# Shaping an antibody Fv against a RusA endonuclease

The starting design is an antibody Fv that sits across a helical surface and a neighbouring strand of a bacterial RusA family crossover junction endodeoxyribonuclease. No experiments stand behind these structures or binding outcomes; all are predictions.

Target sequence: MTSAVWDKRTFLRKILDKDDATVALVFEVPGDPKPYSPAKKGPFGWYDPRSPEKETARWYFRVQYSLPPIRKAVAVGFVFEMPIPKSWSKKKRKAAANGEMPHQTKPDIDNLIKLIADCMKGIVLRDDNQIAKLSPEPVKKYSEKPKTTIWVTEL

Starting design: VH: QVQLVQSGAEVKKPGASVKVSCKASGYDEEDGLLHWVRQAPGQGLEWMGETLPFTDKKTYNEKFKGKATMTRDTSTSTAYMELSSLRSEDTAVYYCTIRNPRPMYLNYWGQGTLVTVSS VL: DIVMTQTPLSLSVTPGQPASISCRSSQSLEDDDFGQMLEWYLQKPGQSPKLLIYKASNRASGVPDRFSGSGSGTGFTLKISRVEAEDVGVYYCFQLKFKPLTFGGGTKLEIK

Computed backbone of the complex, before any changes:
């Protein structure tokens, strides 16, 4: 299956057009998507090198979601819009922006999912173990405006 | 270097409406929240609502539901607040402000727009 | 709605002397993820408000170290260790944990 082009509007229409009263919650986290990084040992013990990025992402979830955390199992979809390297030619940059090039470098998509799922814990979800399904399929692609889009649907 | 420039002062009669603009320059503002705050003459600050520039989501202070309508044009980096059915107690300075806890705890305020409602 | 109560309503301070402004919230502003969701602003005469303190105790960029914030839960304090002429204006506390977001009533600082 190819997911060379992913469109937020297309996804939302598919969910809304089903007419089954299922509504996805949609969250957006602006900025370059960042991957999970394991804890590191520092002079004062172990620390999380992604703590600033997690705090920022968690703030964006908090400002978008003011209800108690969801307790039910959920399906979660992800679109990671990655920065286009500025060192690339204008032709290559345009091809990337138009969705003509798959993103096939680091960071790994599973590490991107892991960081964002952790950031939803305690705000949108009670625990990320509630994620029973990754739906729609996660996508990592180039974009001129990097951000992460997340859909959460109660099962 | 970041600036929020608001439209000029307005004088309106009761029952009219007014649309205040707030244009951001000096950075890409999709990362921050945009709030509207009012200050009646000689009074304190009052939060009216917020828009999330990276989504279509908005939250209004219940006091201003039906009075205020917040919109945004991301192509011009301009936010708008329209006040309808103006009354004398709507006389105030209206501020837009952008805030983001990261990357730098952005907190920038427009210069304010005085809306005067007089019969 | 969360009520934010500031005291005093005004104070008049000799330059070089300390000042202290109190803010109480009707509910705890402590958040498990974000700490104390309380800010302090200064509005100088004729100007827009300017952020001084965030998360109750952190100075914003460019704010002199004579300003300090403290407190937790429902009680918060802004201190100015040595008041200068440029500190004149109205100080507001602001809570951002509960919607609608609410300001305190303000504390006017004047120079004797």
């Amino acid at each position: 299956m190819t997911s060379a082009v992913w469109d937020k509007r297309t996804f939302l229409r598919k969910i809304l057009d089903k007419d089954d009263a299922t509504v996805a919650l949609v969250f957006e986290v602006p900025g370059d998507p960042k991957p999970y990084s394991p804890a590191k040992k520092g002079p004062f013990g172990w620390y999380d090198p992604r703590s600033p990025e997690k705090e920022t992402a968690r703030w964006y979830f908090r400002v978008q979601y003011s209800l108690p955390p969801i307790r039910k199992a959920v399906a979660v979809g992800f679109v990671f819009e990655m920065p286009i390297p500025k060192s690339w030619s204008k032709k290559k940059r345009k091809a990337a922006a138009n969705g003509e090039m798959p993103h096939q470098t680091k960071p790994d998509i599973d590490n991107l999912i892991k960081l964002i799922a952790d950031c939803m814990k305690g705000i949108v979800l009670r625990d990320d173990n509630q994620i029973a399904k990754l739906s729609p399929e996660p996508v990592k692609k180039y974009s001129e405006k990097p951000k992460t889009t997340i859909w959460v649907t109660e099962l | 270097q970041v600036q929020l420039v608001q439209s000029g002062a307005e004088v309106k009669k009761p029952g009219a409406s007014v649309k205040v603009s707030c244009k951001a320059s000096g950075y890409d503002e999709e990362d921050g929240l945009l709030h509207w705050v009012r200050q009646a003459p000689g009074q304190g600050l009052e939060w009216m609502g917020e828009t999330l520039p990276f989504t279509d989501k908005k939250t209004y202070n219940e006091k201003f539901k039906g009075k205020a309508t917040m919109t945004r044009d991301t192509s011009t980096s301009t936010a708008y607040m329209e006040l309808s059915s103006l009354r004398s107690e709507d006389t105030a300075v209206y501020y837009c402000t952008i805030r983001n806890p990261r990357p730098m705890y952005l907190n920038y305020w427009g210069q304010g727009t005085l809306v005067t409602v007089s019969s | 709605d969360i009520v934010m109560t500031q005291t005093p309503l005004s104070l008049s301070v000799t330059p070089g002397q300390p000042a202290s402004i109190s803010c109480r919230s009707s509910q705890s502003l402590e958040d498990d993820d974000f700490g104390q969701m309380l800010e302090w602003y200064l509005q100088k005469p004729g100007q827009s408000p300017k952020l001084l303190i965030y998360k109750a105790s952190n100075r914003a960029s460019g704010v002199p170290d004579r300003f300090s914030g403290s407190g937790s839960g429902t009680g918060f304090t802004l201190k100015i260790s040595r008041v200068e002429a440029e500190d004149v204006g109205v100080y507001y506390c602001f809570q951002l944990k509960f919607k609608p977001l609410t300001f305190g009533g303000g504390t006017k600082l004047e120079i004797k």

Numbering is sequential along each chain. Binder residues are marked VH or VL, and unmarked residues belong to the target.

On the VH side, CDR-H2 lies against Val26, Glu28, Pro30 and Gln64, while VH Leu33 and VH Pro101 rest on Trp59. On the VL side, CDR-L1 faces Arg58 and Arg62, offering them the negative charges of VL Asp31 and VL Asp33. Nearby, VL Lys55 pairs with Glu55. Each round is compared with the working design, the best found so far.

## Round 1: VL F34V

Problem: Does VL F34V reduce binding to the target?

Solution: Yes, it reduces predicted binding. VL Phe34 in CDR-L1 lies against Arg58, Trp59 and Arg62, and with valine there the Fv finds no reliable placement. A short, branched side chain probably cannot cover the surface that the ring spans. The starting design remains the working design.

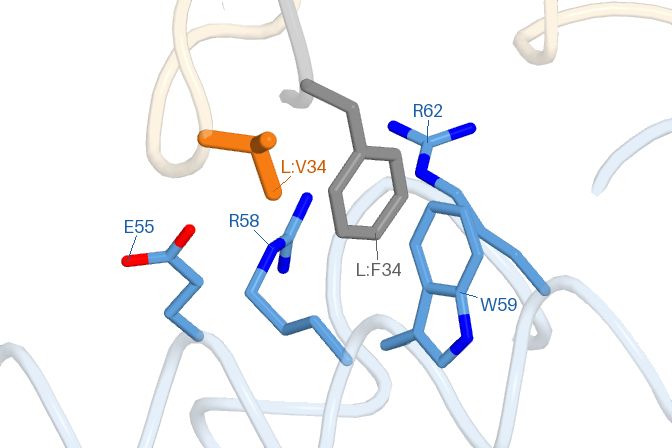
VL F34V, with the old side chain in gray, the new one in orange, and target Glu55, Arg58, Trp59 and Arg62 in blue. Each close-up shows one of several predicted models, with close polar atoms joined by dashes; the text counts only contacts that most of the models share.

## Round 2: VH E30D and K57R, VL D33I and F34L

Problem: Is the combination of VH E30D, VH K57R, VL D33I and VL F34L deleterious to binding?

Solution: No; it is predicted to be highly advantageous, and it becomes the working design. VL position 33 gives up salt bridges to Arg58 and Arg62, and its isoleucine nestles against Lys54, Glu55, Arg58 and Cys119. Charged side chains have hydrocarbon stems, so even this polar patch can accommodate a nonpolar partner. VL Leu34 keeps the contacts with Arg58 and Trp59 but trades Arg62 for Glu55.

The Fv shifts, letting VL Asp31 and VL Asp32 pair with Arg58 and bringing VL Met37 against Arg62. VH Arg57 retains the lysine's hydrogen bond to the Val26 backbone and adds contact with Gln64, while VH position 30 stays peripheral. This round alone cannot divide the credit among the changes.

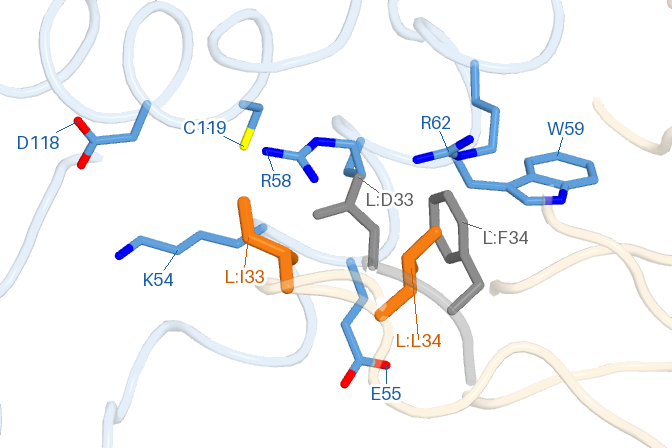
VL F34L and VL D33I among target Lys54, Glu55, Arg58, Trp59, Arg62 and Cys119.

## Round 3: VH D31F

Problem: Could VH D31F give the binder a tighter hold on the target?

Solution: No, the modelled hold stays similar. Both residues at this CDR-H1 position touch Pro30 and make a backbone hydrogen bond to Tyr60, which may explain the tolerance. The ring also reaches Gly31, but VH Thr55 loses contact with Glu28. The change is not kept.

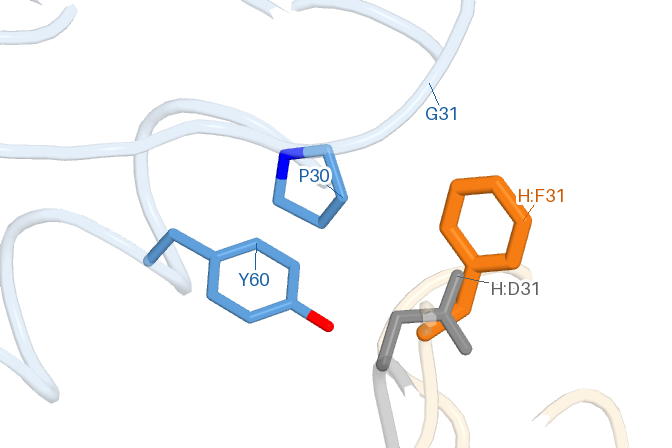
VH D31F beside target Pro30, Gly31 and Tyr60.

## Round 4: VL D31W

Problem: Does the VL D31W variant enhance binding?

Solution: No, it greatly reduces predicted binding. VL Asp31 forms salt bridges with Arg58 and Arg62, whereas the tryptophan variant has no dependable docking position. Lost charge, added bulk or both could be responsible. The aspartate stays.

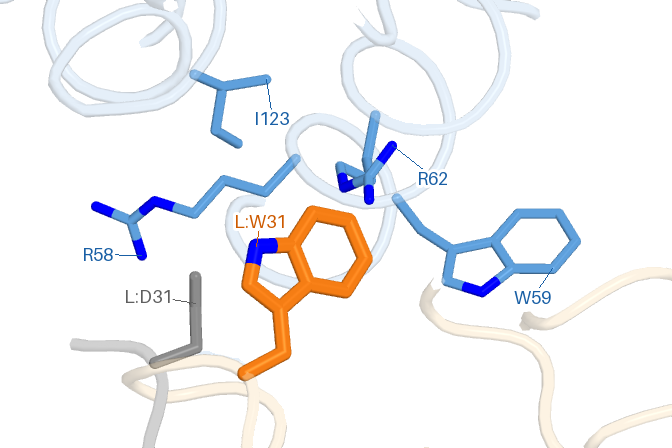
VL D31W with target Arg58, Trp59, Arg62 and Ile123.

## Round 5: VL D32N

Problem: Does VL D32N reduce binding to the target?

Solution: Yes, computed binding falls. VL Asp32 pairs with Arg58, but asparagine makes no lasting contact with the target. Because the two side chains are nearly the same size, the negative charge is probably what matters. The working design is unchanged.

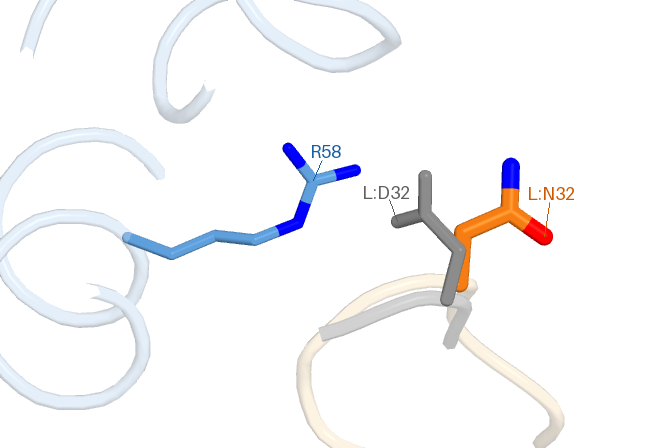
VL D32N next to target Arg58.

## Round 6: VL D31S

Problem: Is VL D31S deleterious to binding of the target?

Solution: Yes, it is predicted to be severely deleterious. Serine loses the bridges to Arg58 and Arg62 and finds no stable partner. The Fv moves, separating VL Asp32 from Arg58 and VL Ile33 from Lys54, and new packing elsewhere does not compensate. Since a small residue suffers here as a bulky one does, loss of the carboxylate is the likely common cause. The change is dropped.

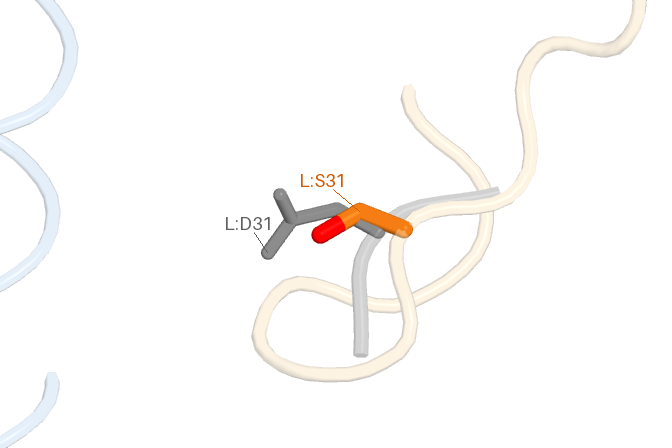
VL D31S, with the old binder laid onto the new pose and no target residue near enough to draw.

## Round 7: VL L96Y

Problem: Could VL L96Y tighten the binder's hold?

Solution: No, the expected hold is about the same. VL Leu96 in CDR-L3 only grazes Arg62, and tyrosine makes no consistent contact, so little seems to be gained or lost. The leucine stays.

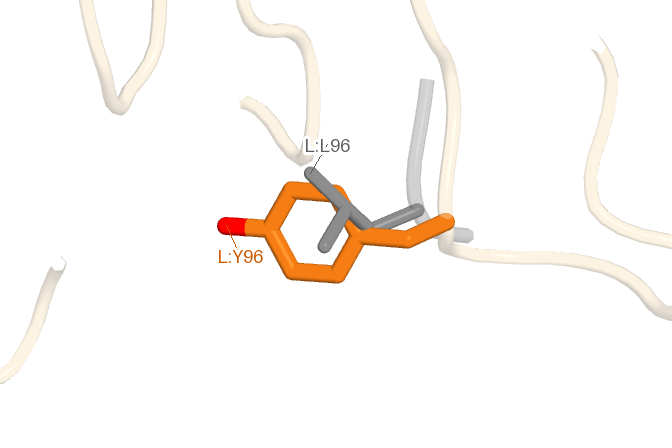
VL L96Y, with no target residue close enough to show.

## Round 8: VL I33D

Problem: Does the VL I33D variant enhance binding?

Solution: No, it sharply reduces predicted binding. The restored aspartate lies against Arg58 and forms a salt bridge with it, but the packing against Lys54, Glu55 and Cys119 disappears. The Fv shifts, and VL Asp32 loses its own bridge to Arg58.

This reversal isolates one change from round 2 and shows that the working design depends on VL Ile33, which is retained. Another acid in this loop may simply compete for an arginine that already has partners.

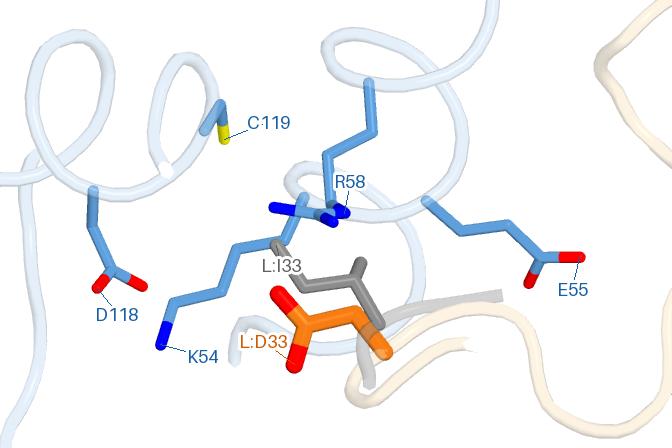
VL I33D among target Lys54, Glu55, Arg58, Asp118 and Cys119.

## Round 9: VH L33W, F54I and P101Y, VL D31Q

Problem: Do VH L33W, VH F54I, VH P101Y and VL D31Q together reduce binding?

Solution: Yes, predicted binding drops steeply. Beforehand, VH Leu33 touches Trp59 and Val63, VH Phe54 covers Glu28, Pro30 and Tyr60, VH Pro101 meets Trp59, and VL Asp31 bridges Arg58 and Arg62. Afterwards, no trustworthy arrangement of the complex emerges. Losing the aspartate could be enough, so the VH changes cannot be judged individually. None of the set is kept.

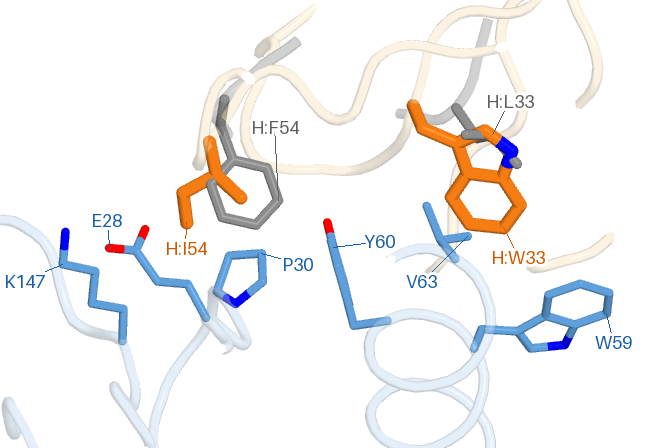
VH F54I and VH L33W with target Glu28, Pro30, Trp59, Tyr60 and Val63.

## Round 10: VH T59S and R102N, VL D31Y and I33G

Problem: Is combining VH T59S, VH R102N, VL D31Y and VL I33G deleterious?

Solution: Yes, it is strongly deleterious to modelled binding. VL Tyr31 leans on Arg62 without replacing the salt bridges, and VL Gly33, lacking a side chain, merely brushes Arg58. The Fv moves, and VL Asp32 parts from Arg58. The VH positions lose only marginal contacts, which points to CDR-L1 as the likelier source of harm. The working design stands.

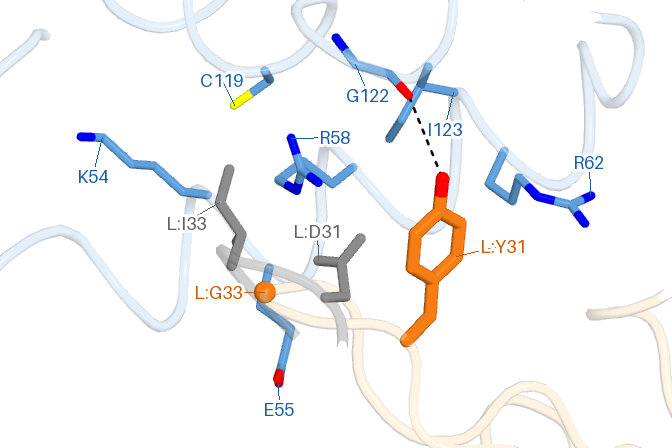
VL I33G and VL D31Y near target Lys54, Glu55, Arg58, Arg62 and Cys119.

## Round 11: VH R102N

Problem: Could VH R102N alone give a tighter hold?

Solution: No, the computed hold stays similar. This CDR-H3 arginine skims Pro30, Gly31 and Thr56, and asparagine touches Pro52, Glu55 and Thr56 just as lightly. That suggests the loss in round 10 comes from the other changes. The arginine stays.

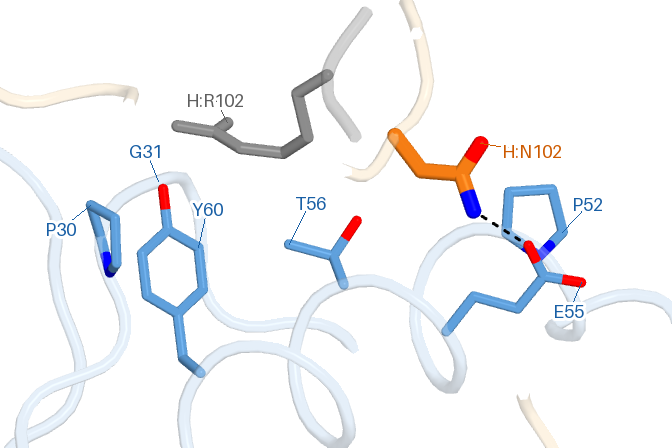
VH R102N with target Pro30, Gly31, Pro52, Glu55 and Thr56.

## Round 12: VL D31Y, D32L, I33Y and L96S

Problem: Does the variant with VL D31Y, D32L, I33Y and L96S enhance binding?

Solution: No, it reduces predicted binding and is set aside. The CDR-L1 salt bridges vanish: VL Tyr31 rests on Arg62 and Ile123, and VL Leu32 has no settled partner. VL Tyr33 keeps only Arg58 from the isoleucine's patch, while VL Ser96 loses a faint contact with Arg62.

The loss is milder than in other rounds that replace VL Asp31. New contacts in the shifted complex, including a salt bridge from VH Asp28 to Lys145, may cushion it.

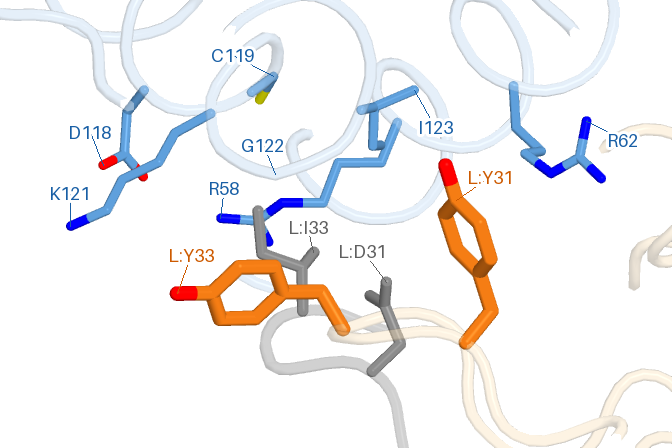
VL I33Y and VL D31Y near target Arg58, Arg62, Cys119 and Ile123.

## Round 13: VH T55N

Problem: Does VH T55N reduce binding to the target?

Solution: No, it increases predicted binding. VH Thr55 in CDR-H2 simply rests against Glu28, whereas asparagine forms hydrogen bonds to Glu28 and Gln64. Its amide reaches farther and can both donate and accept, which appears to suit this polar pair. The change joins the working design.

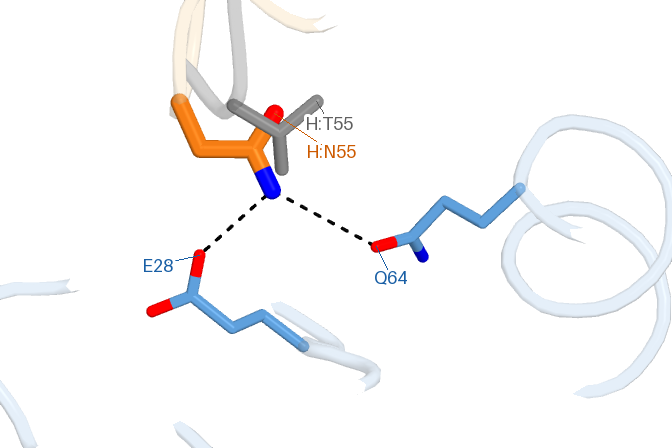
VH T55N beside target Glu28 and Gln64.

## Round 14: VH P101I

Problem: Is VH P101I deleterious to binding of the target?

Solution: No; it is predicted to be advantageous. In the current working design, VH Pro101 only brushes Thr56 and Tyr60. Isoleucine settles against Trp59 and Tyr60, whose aromatic rings plausibly favor the larger nonpolar side chain.

Elsewhere, VH Asp30 gains a backbone hydrogen bond to Tyr60 and VL Lys99 a hydrogen bond to Ser66, while VH Arg57 loses packing with Gln64 and VL Lys97 with Arg62. The benefit may therefore not be purely local. The change is carried forward.

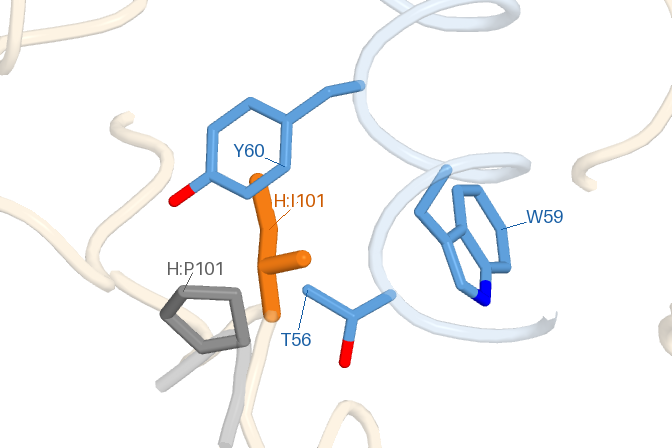
VH P101I with target Thr56, Trp59 and Tyr60.

## The resulting design

The best design is that of round 14, carrying VH E30D, T55N, K57R and P101I with VL D33I and F34L. It is predicted to bind far better than the start, and its interface is modelled with confidence.

Final design: VH: QVQLVQSGAEVKKPGASVKVSCKASGYDEDDGLLHWVRQAPGQGLEWMGETLPFNDRKTYNEKFKGKATMTRDTSTSTAYMELSSLRSEDTAVYYCTIRNIRPMYLNYWGQGTLVTVSS VL: DIVMTQTPLSLSVTPGQPASISCRSSQSLEDDILGQMLEWYLQKPGQSPKLLIYKASNRASGVPDRFSGSGSGTGFTLKISRVEAEDVGVYYCFQLKFKPLTFGGGTKLEIK

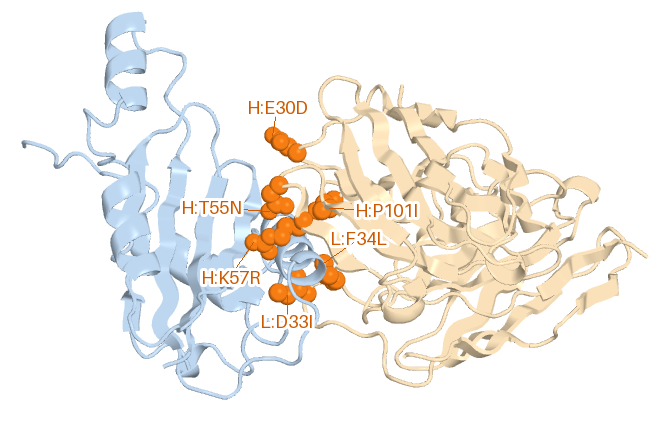
The whole final complex, with the target in pale blue, the binder in pale orange and side chains that differ from the start as orange spheres.

## What this target wants from a binder

The predictions favor a CDR-L1 that places charge beside nonpolar packing. Aspartate at VL 31 engages Arg58 and Arg62, and another at VL 32 reinforces the pairing with Arg58. Isoleucine at VL 33 fits the patch around Cys119, and leucine at VL 34 reaches Trp59, although its benefit is never isolated.

In VH, they favor asparagine at position 55 for hydrogen bonds to Glu28 and Gln64, and isoleucine at position 101 against Trp59 and Tyr60. VH Leu33, VH Leu52 and VH Phe54 supply further packing, and VH Arg57 bonds to the Val26 backbone, though none is tested alone.

The single changes tried at VH 31, VH 102 and VL 96 make little predicted difference. The models argue against removing either negative charge at VL 31 and VL 32, putting an acid back at VL 33, or shortening VL 34 to valine.